The target was a protein annotated as the molecular chaperone GroEL, and its sequence may represent a single domain.

Target sequence: MADSIHTFFSAWGMTDEAERSAAIASAMSDTGSYADPRTQDPLIGPAPIAEYVAFFATAAPGAVAEVVHDDIQHGFTRATVAFRMANGMEQFGQYFVQTDEKGQIASMIGFAGTGTPE

The binder was a 69-residue minibinder that began as: MELTKEEFEERFIKLAAKVSKRRGLSEEEILEKFTKELKRQYDIYSGEPVPESTIKRVLKRLLKVVKKQ

The site on the target combined a nonpolar helical surface, formed by A54, F55 and A59, with the acidic helix residues E17 and E51 and the loop residues R38 and P61. In the starting design, the binder's first helix laid hydrophobic side chains against the nonpolar surface and paired basic ones with the glutamates. Its second helix also met F55 and A59 and reached R38.

All structures and binding outcomes described here were predicted from models of the target and binder together, and none was measured. Each variant was built from the best design so far, called the reference, and compared with it.

## Variant 1: K18R

K18R, in the binder's first helix, was predicted to leave the stability of the complex about the same. Lysine had formed a salt bridge with target E17, and arginine did likewise. Both carry a positive charge on a long, flexible chain, which probably made them interchangeable here. The starting design remained the reference.

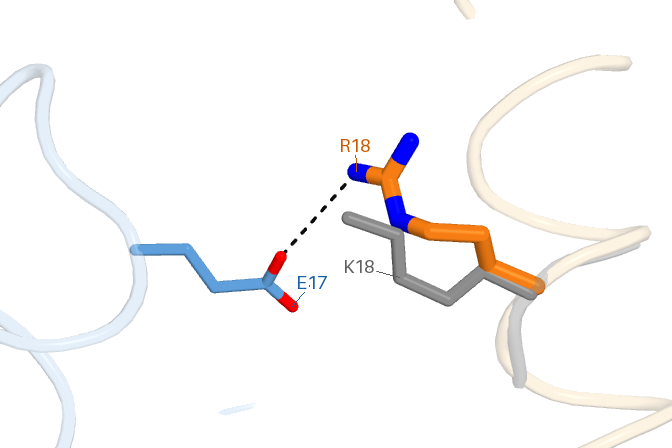
K18R beside target E17, with the old side chain in gray, the new one in orange and the target's residues in blue. Throughout, dashed lines are the polar contacts of just the one model drawn; the text goes by what most predictions agree on, which may be fewer bonds.

## Variant 2: F8Y and F12A

Together, the first-helix mutations F8Y and F12A were predicted to destabilize the complex greatly. F8 had rested against target A59 and F12 against target F55, whereas the variant could not be placed reliably on the target. Alanine removed an aromatic ring, and tyrosine brought a hydroxyl to a nonpolar contact. Either could have been responsible, and neither was kept.

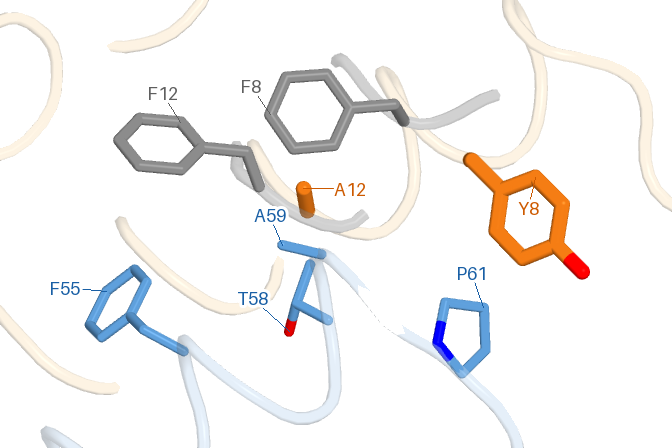
F8Y and F12A laid onto the reference pose, with target F55, T58, A59 and P61.

## Variant 3: A16L

A large destabilization was predicted for A16L, which was dropped. The alanine's methyl group had sat against target F55 from the first helix, and with leucine no dependable binding arrangement emerged. The likely cause was crowding, since a larger hydrophobic side chain helps only where there is room for it.

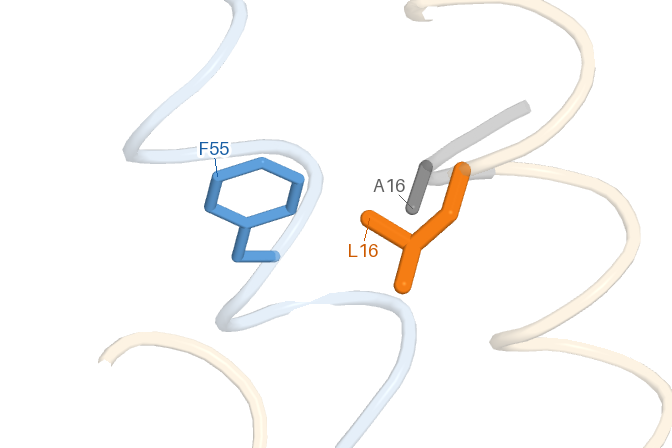
A16L next to target F55.

## Variant 4: L15V

L15V was predicted to destabilize the complex severely and was not retained. This first-helix leucine had lain against target A54 and F55, and the valine variant's position on the target was uncertain. Valine is shorter and branches next to the backbone, so it may have reached less far and suited the helix less well.

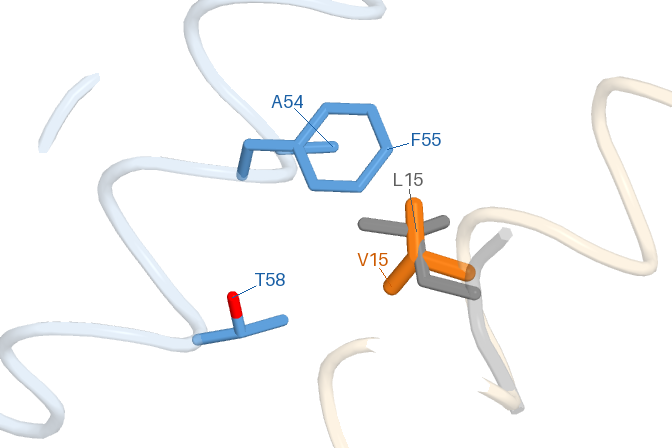
L15V with target A54, F55 and T58.

## Variant 5: F12V and V19H

Combining F12V with V19H was predicted to make the complex far less stable, so the reference stood. Both original first-helix residues had contacted target F55, and V19 had also touched target E51. The variant gave no trustworthy model of the interface. A smaller side chain at position 12 or a bulkier, more polar one at 19 could have spoiled the fit around F55.

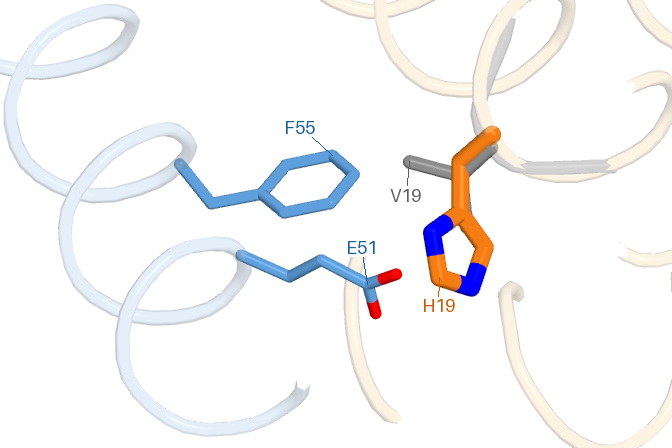
V19H laid onto the reference pose, with target E51 and F55.

## Variant 6: F12W

F12W was predicted to stabilize the complex. Tryptophan leaned against target F55 from the first helix, as phenylalanine had. Since the partner was unchanged, the gain may have come from the broader indole ring covering that aromatic side chain more fully. This variant became the reference, and W12 was carried forward.

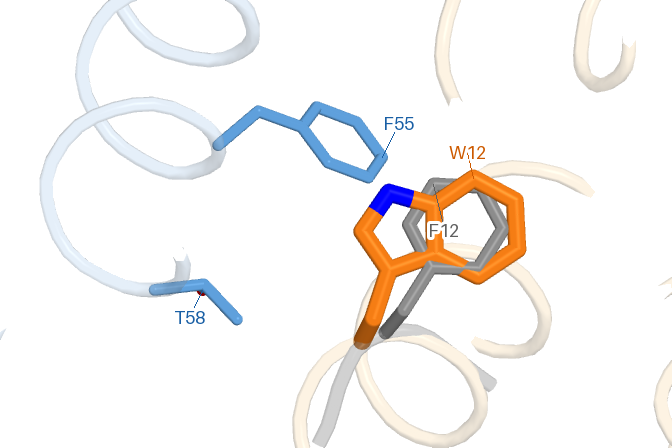
F12W with target F55 and T58.

## Variant 7: R23T

The first-helix mutation R23T was predicted to destabilize the complex strongly and was set aside. R23 had made a salt bridge with target E51, and the variant could not be positioned with confidence. Threonine has neither the charge nor the reach of arginine, so loss of that pairing was a plausible explanation.

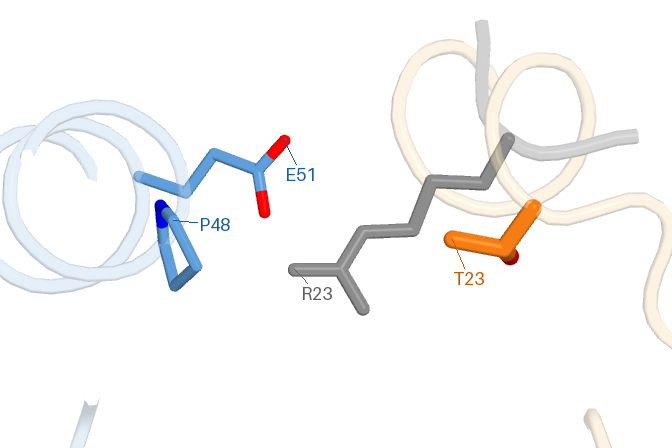
R23T near target P48 and E51.

## Variant 8: L3V

With L3V, the predicted stability of the complex was essentially unchanged. Position 3 lay in a loop near the binder's N terminus, where leucine and valine each touched target P61. The smaller aliphatic group apparently sufficed against the proline ring, but it offered no advantage, and the reference kept L3.

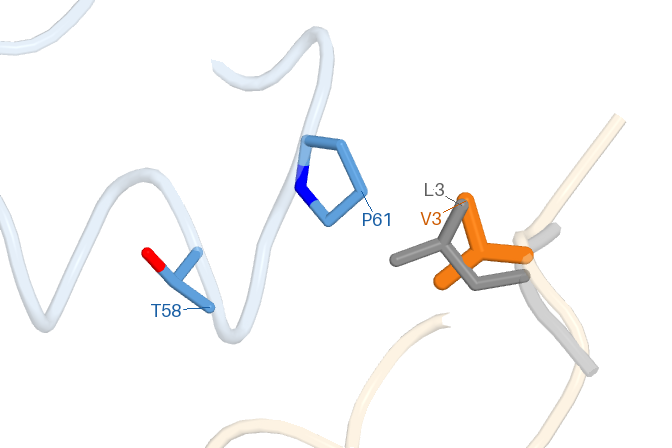
L3V with target T58 and P61.

## Variant 9: R11W and Q41L

R11W in the first helix and Q41L in the second were jointly predicted to destabilize the complex greatly. R11 had only grazed target T58 and P61, while Q41 had rested on target F55. The variant had no reliable placement from which to read new contacts. Both mutations traded polar side chains for hydrophobic ones, perhaps of unsuitable shape, but their effects could not be separated. Both were discarded.

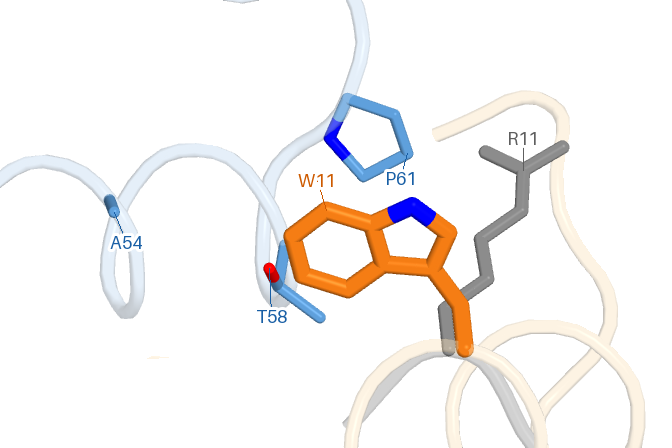
R11W laid onto the reference pose, with target A54, T58 and P61.

## Variant 10: E37Y and D43E

The second-helix pair E37Y and D43E was predicted to destabilize the complex and was not adopted. Tyrosine packed against target F55, which E37 had only brushed. Meanwhile, the salt bridge from D43 to target R38 disappeared, as E43 found no lasting partner despite having the same charge. The loss could have reflected that missing bridge, a cost of accommodating tyrosine, or both.

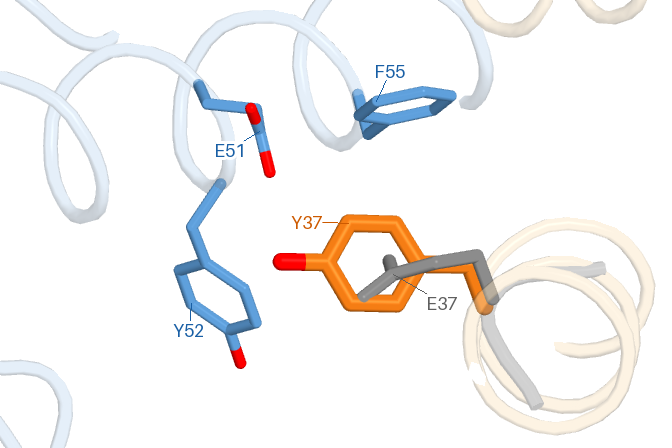
E37Y with target E51, Y52 and F55.

## Variant 11: R22Y

For R22Y, the prediction was a much less stable complex. From the first helix, R22 had formed salt bridges with target E17 and E51, and the tyrosine variant lacked a well-defined binding mode. Arginine's charged guanidinium group can engage neighboring carboxylates at once, a role that a neutral ring probably could not fill. R22 stayed.

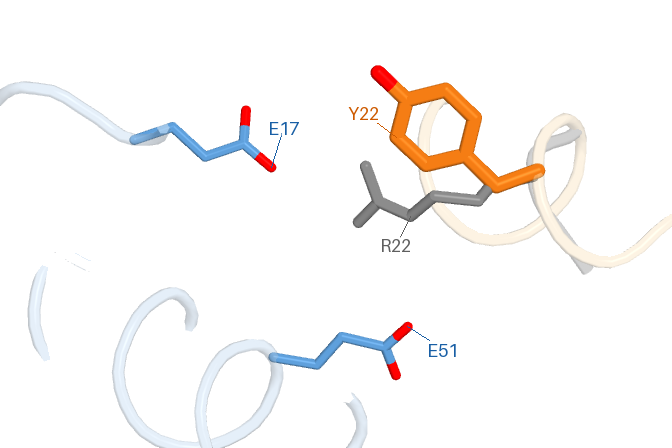
R22Y laid onto the reference pose, with target E17 and E51.

## Variant 12: I44S

I44S, in the second helix, was predicted to destabilize the complex sharply and was rejected. Isoleucine had nestled against target R38, F56 and A59, whereas the serine variant could not be seated reliably. A small polar side chain presumably left this patch, where a target loop met a helix, without its nonpolar cover.

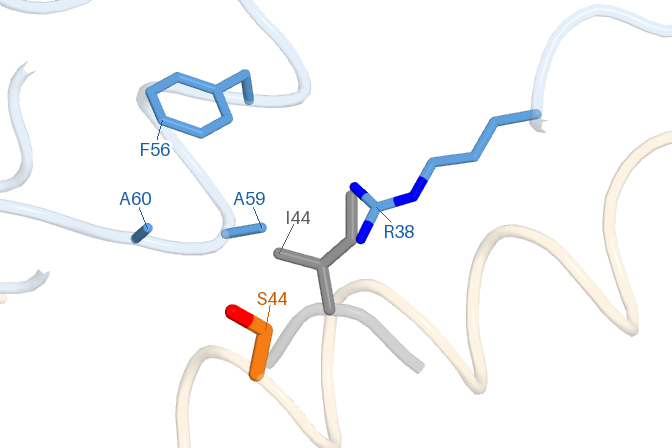
I44S with target R38, F56, A59 and A60.

## Variant 13: L3I and D43E

L3I and D43E together were predicted neither to stabilize nor to destabilize the complex appreciably, and the reference was unchanged. Isoleucine preserved the binder loop's contact with target P61, while E43 again lost the salt bridge to target R38. Unless L3I compensated, that bridge contributed little, which cast suspicion on E37Y in variant 10.

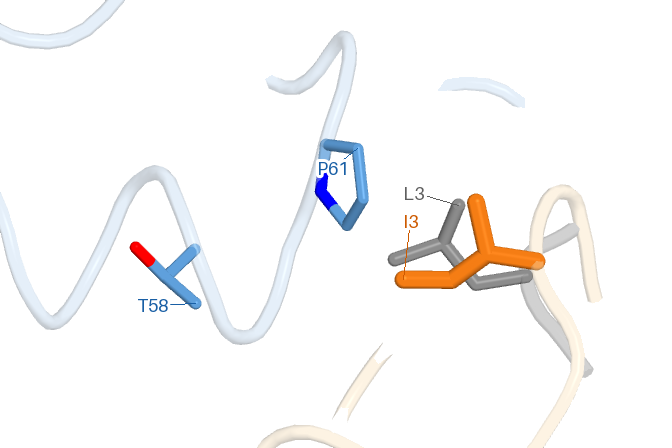
L3I with target T58 and P61.

## Variant 14: E2D and Y45F

The combination of E2D and Y45F made no clear difference to predicted stability, and neither mutation was kept. At loop position 2, neither acid engaged the target consistently. In the second helix, phenylalanine met target A59 as tyrosine had, suggesting that this contact did not need the hydroxyl.

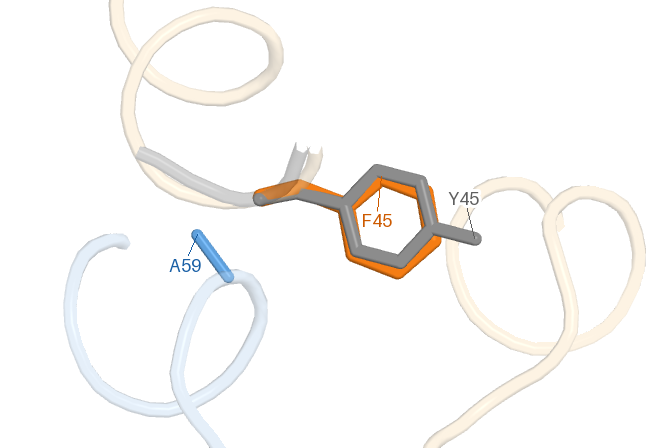
Y45F beside target A59.

## Variant 15: R40V

R40V was predicted to stabilize the complex. The second-helix arginine had packed against target R38 and T39 and hydrogen-bonded to their backbone, while valine retained only the packing against R38. The contacts alone therefore did not explain the gain. Possibly it helped to remove a flexible, positively charged side chain from beside a target arginine. V40 joined W12 in the new reference.

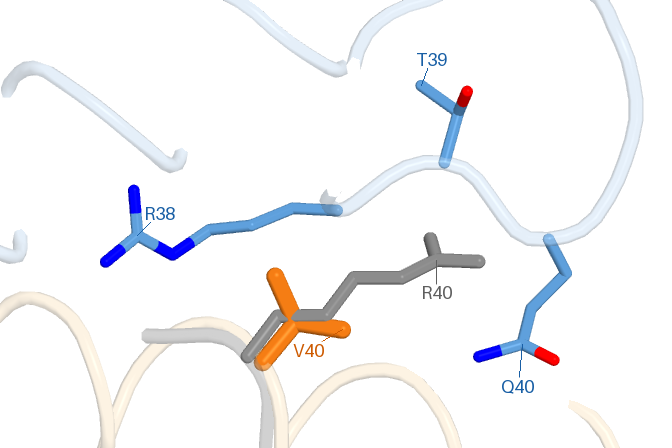
R40V with target R38, T39 and Q40.

## Variant 16: R23F

A large predicted destabilization followed from R23F, so arginine was retained. Its salt bridge with target E51 gave way to a glancing contact from the phenyl ring. Small, polar threonine and large, nonpolar phenylalanine had now both fared badly here, which pointed to positive charge as the missing property.

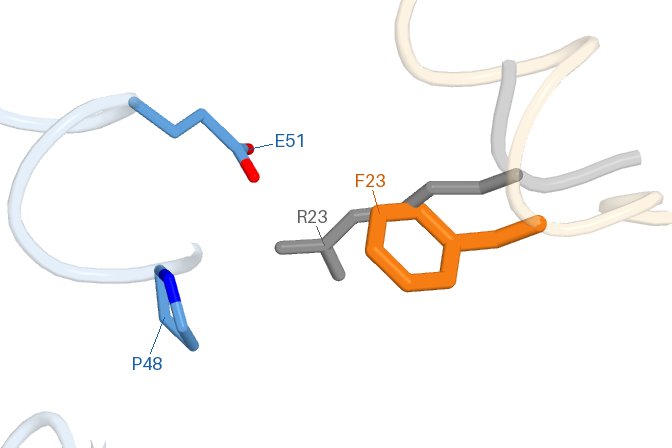
R23F near target P48 and E51.

## Variant 17: Q41S and Y45W

Q41S and Y45W, both in the second helix, were together predicted to stabilize the complex greatly. Their own contacts became lighter: Q41 had packed against target F55 and A59, and Y45 against A59, but S41 and W45 only skimmed those same partners.

The gains appeared elsewhere. Binder R11 hydrogen-bonded to the backbone of target T58, binder K33 formed a salt bridge with target E51, and binder E37 settled against target F55. The helices may have seated themselves differently, although neither mutation could be credited alone. Both were carried into the new reference.

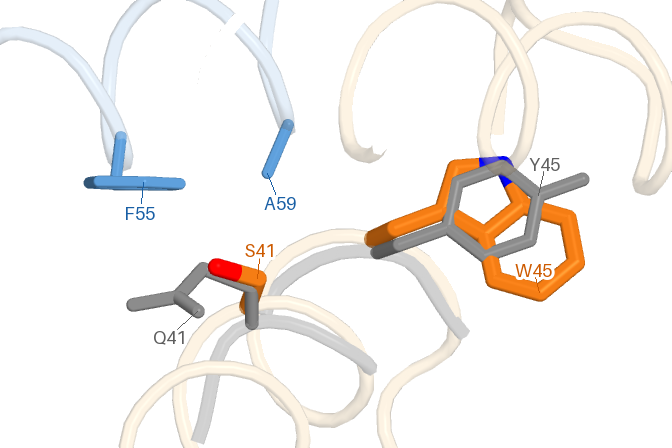
Q41S and Y45W with target F55 and A59.

## Variant 18: L15V

Applied to the updated reference, L15V was again predicted to destabilize the complex severely and was dropped. Valine still touched target F55 but lost leucine's contact with target A54. The binder also lost the hydrogen bond from R11 to target T58, the packing of V19 against target F55 and the salt bridge from K33 to target E51. A small change in shape thus seemed to disturb both helices.

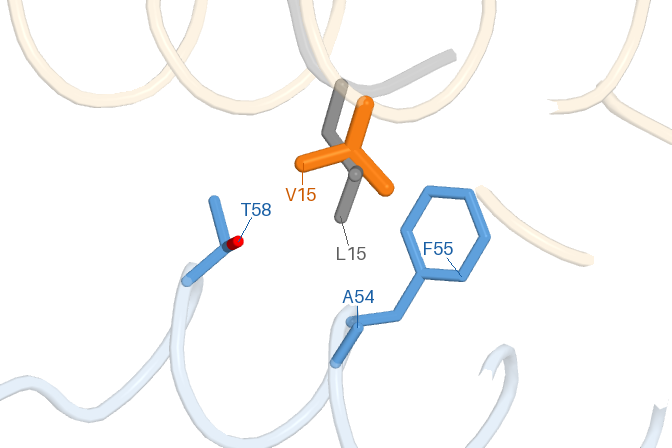
L15V in the updated reference, with target A54, F55 and T58.

## Variant 19: L15Q

L15Q was predicted to leave the complex about as stable as before, and the reference kept leucine. Like valine, glutamine contacted target F55 but not A54. This time, however, binder R11 gained a hydrogen bond to the backbone of target A57 and packed against target T58, perhaps in compensation. Leucine and glutamine are both longer than valine and unbranched at the beta carbon, so shape appeared to matter more here than hydrophobicity.

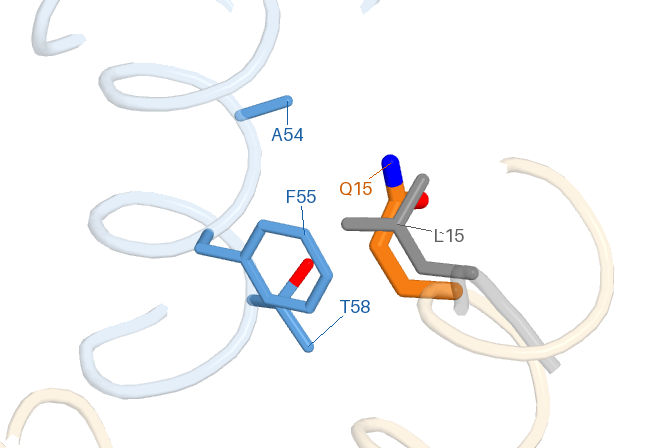
L15Q with target A54, F55 and T58.

## The final design and what the target favored

The best design overall was variant 17, which carried F12W, R40V, Q41S and Y45W and was predicted to form a far more stable complex than the starting design.

Final sequence: MELTKEEFEERWIKLAAKVSKRRGLSEEEILEKFTKELKVSYDIWSGEPVPESTIKRVLKRLLKVVKKQ

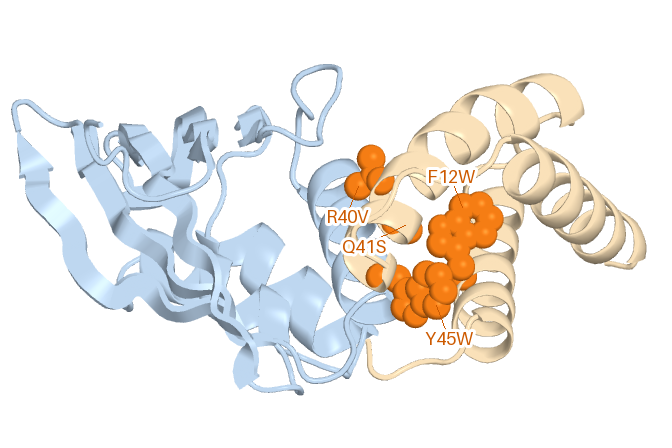
The whole final complex, with the target in pale blue, the binder in pale orange and the side chains that differ from the start as orange spheres.

The predictions favored a binder that fitted closely around target F55. That meant a large aromatic residue at binder position 12, a small one at 16, and leucine or glutamine at 15, with V19, F34 and E37 completing the contact. Facing target E17 and E51, they favored long, positive side chains: arginine at 22 and 23, and either lysine or arginine at 18. Binder K33 also paired with E51 in the final model.

Toward target R38 and A59, the preferred binder had hydrophobic isoleucine at 44, valine in place of arginine at 40, and S41 together with W45. Binder position 3 accepted each aliphatic residue tried, and the salt bridge from D43 appeared dispensable.

The predictions argued against enlarging binder A16 to leucine, putting valine at 15, removing the charge at 22 or 23, and shrinking I44 to serine. Small residues at 12, tyrosine at 37 and the pairing of R11W with Q41L also looked unfavorable, although that evidence came only from combined mutations.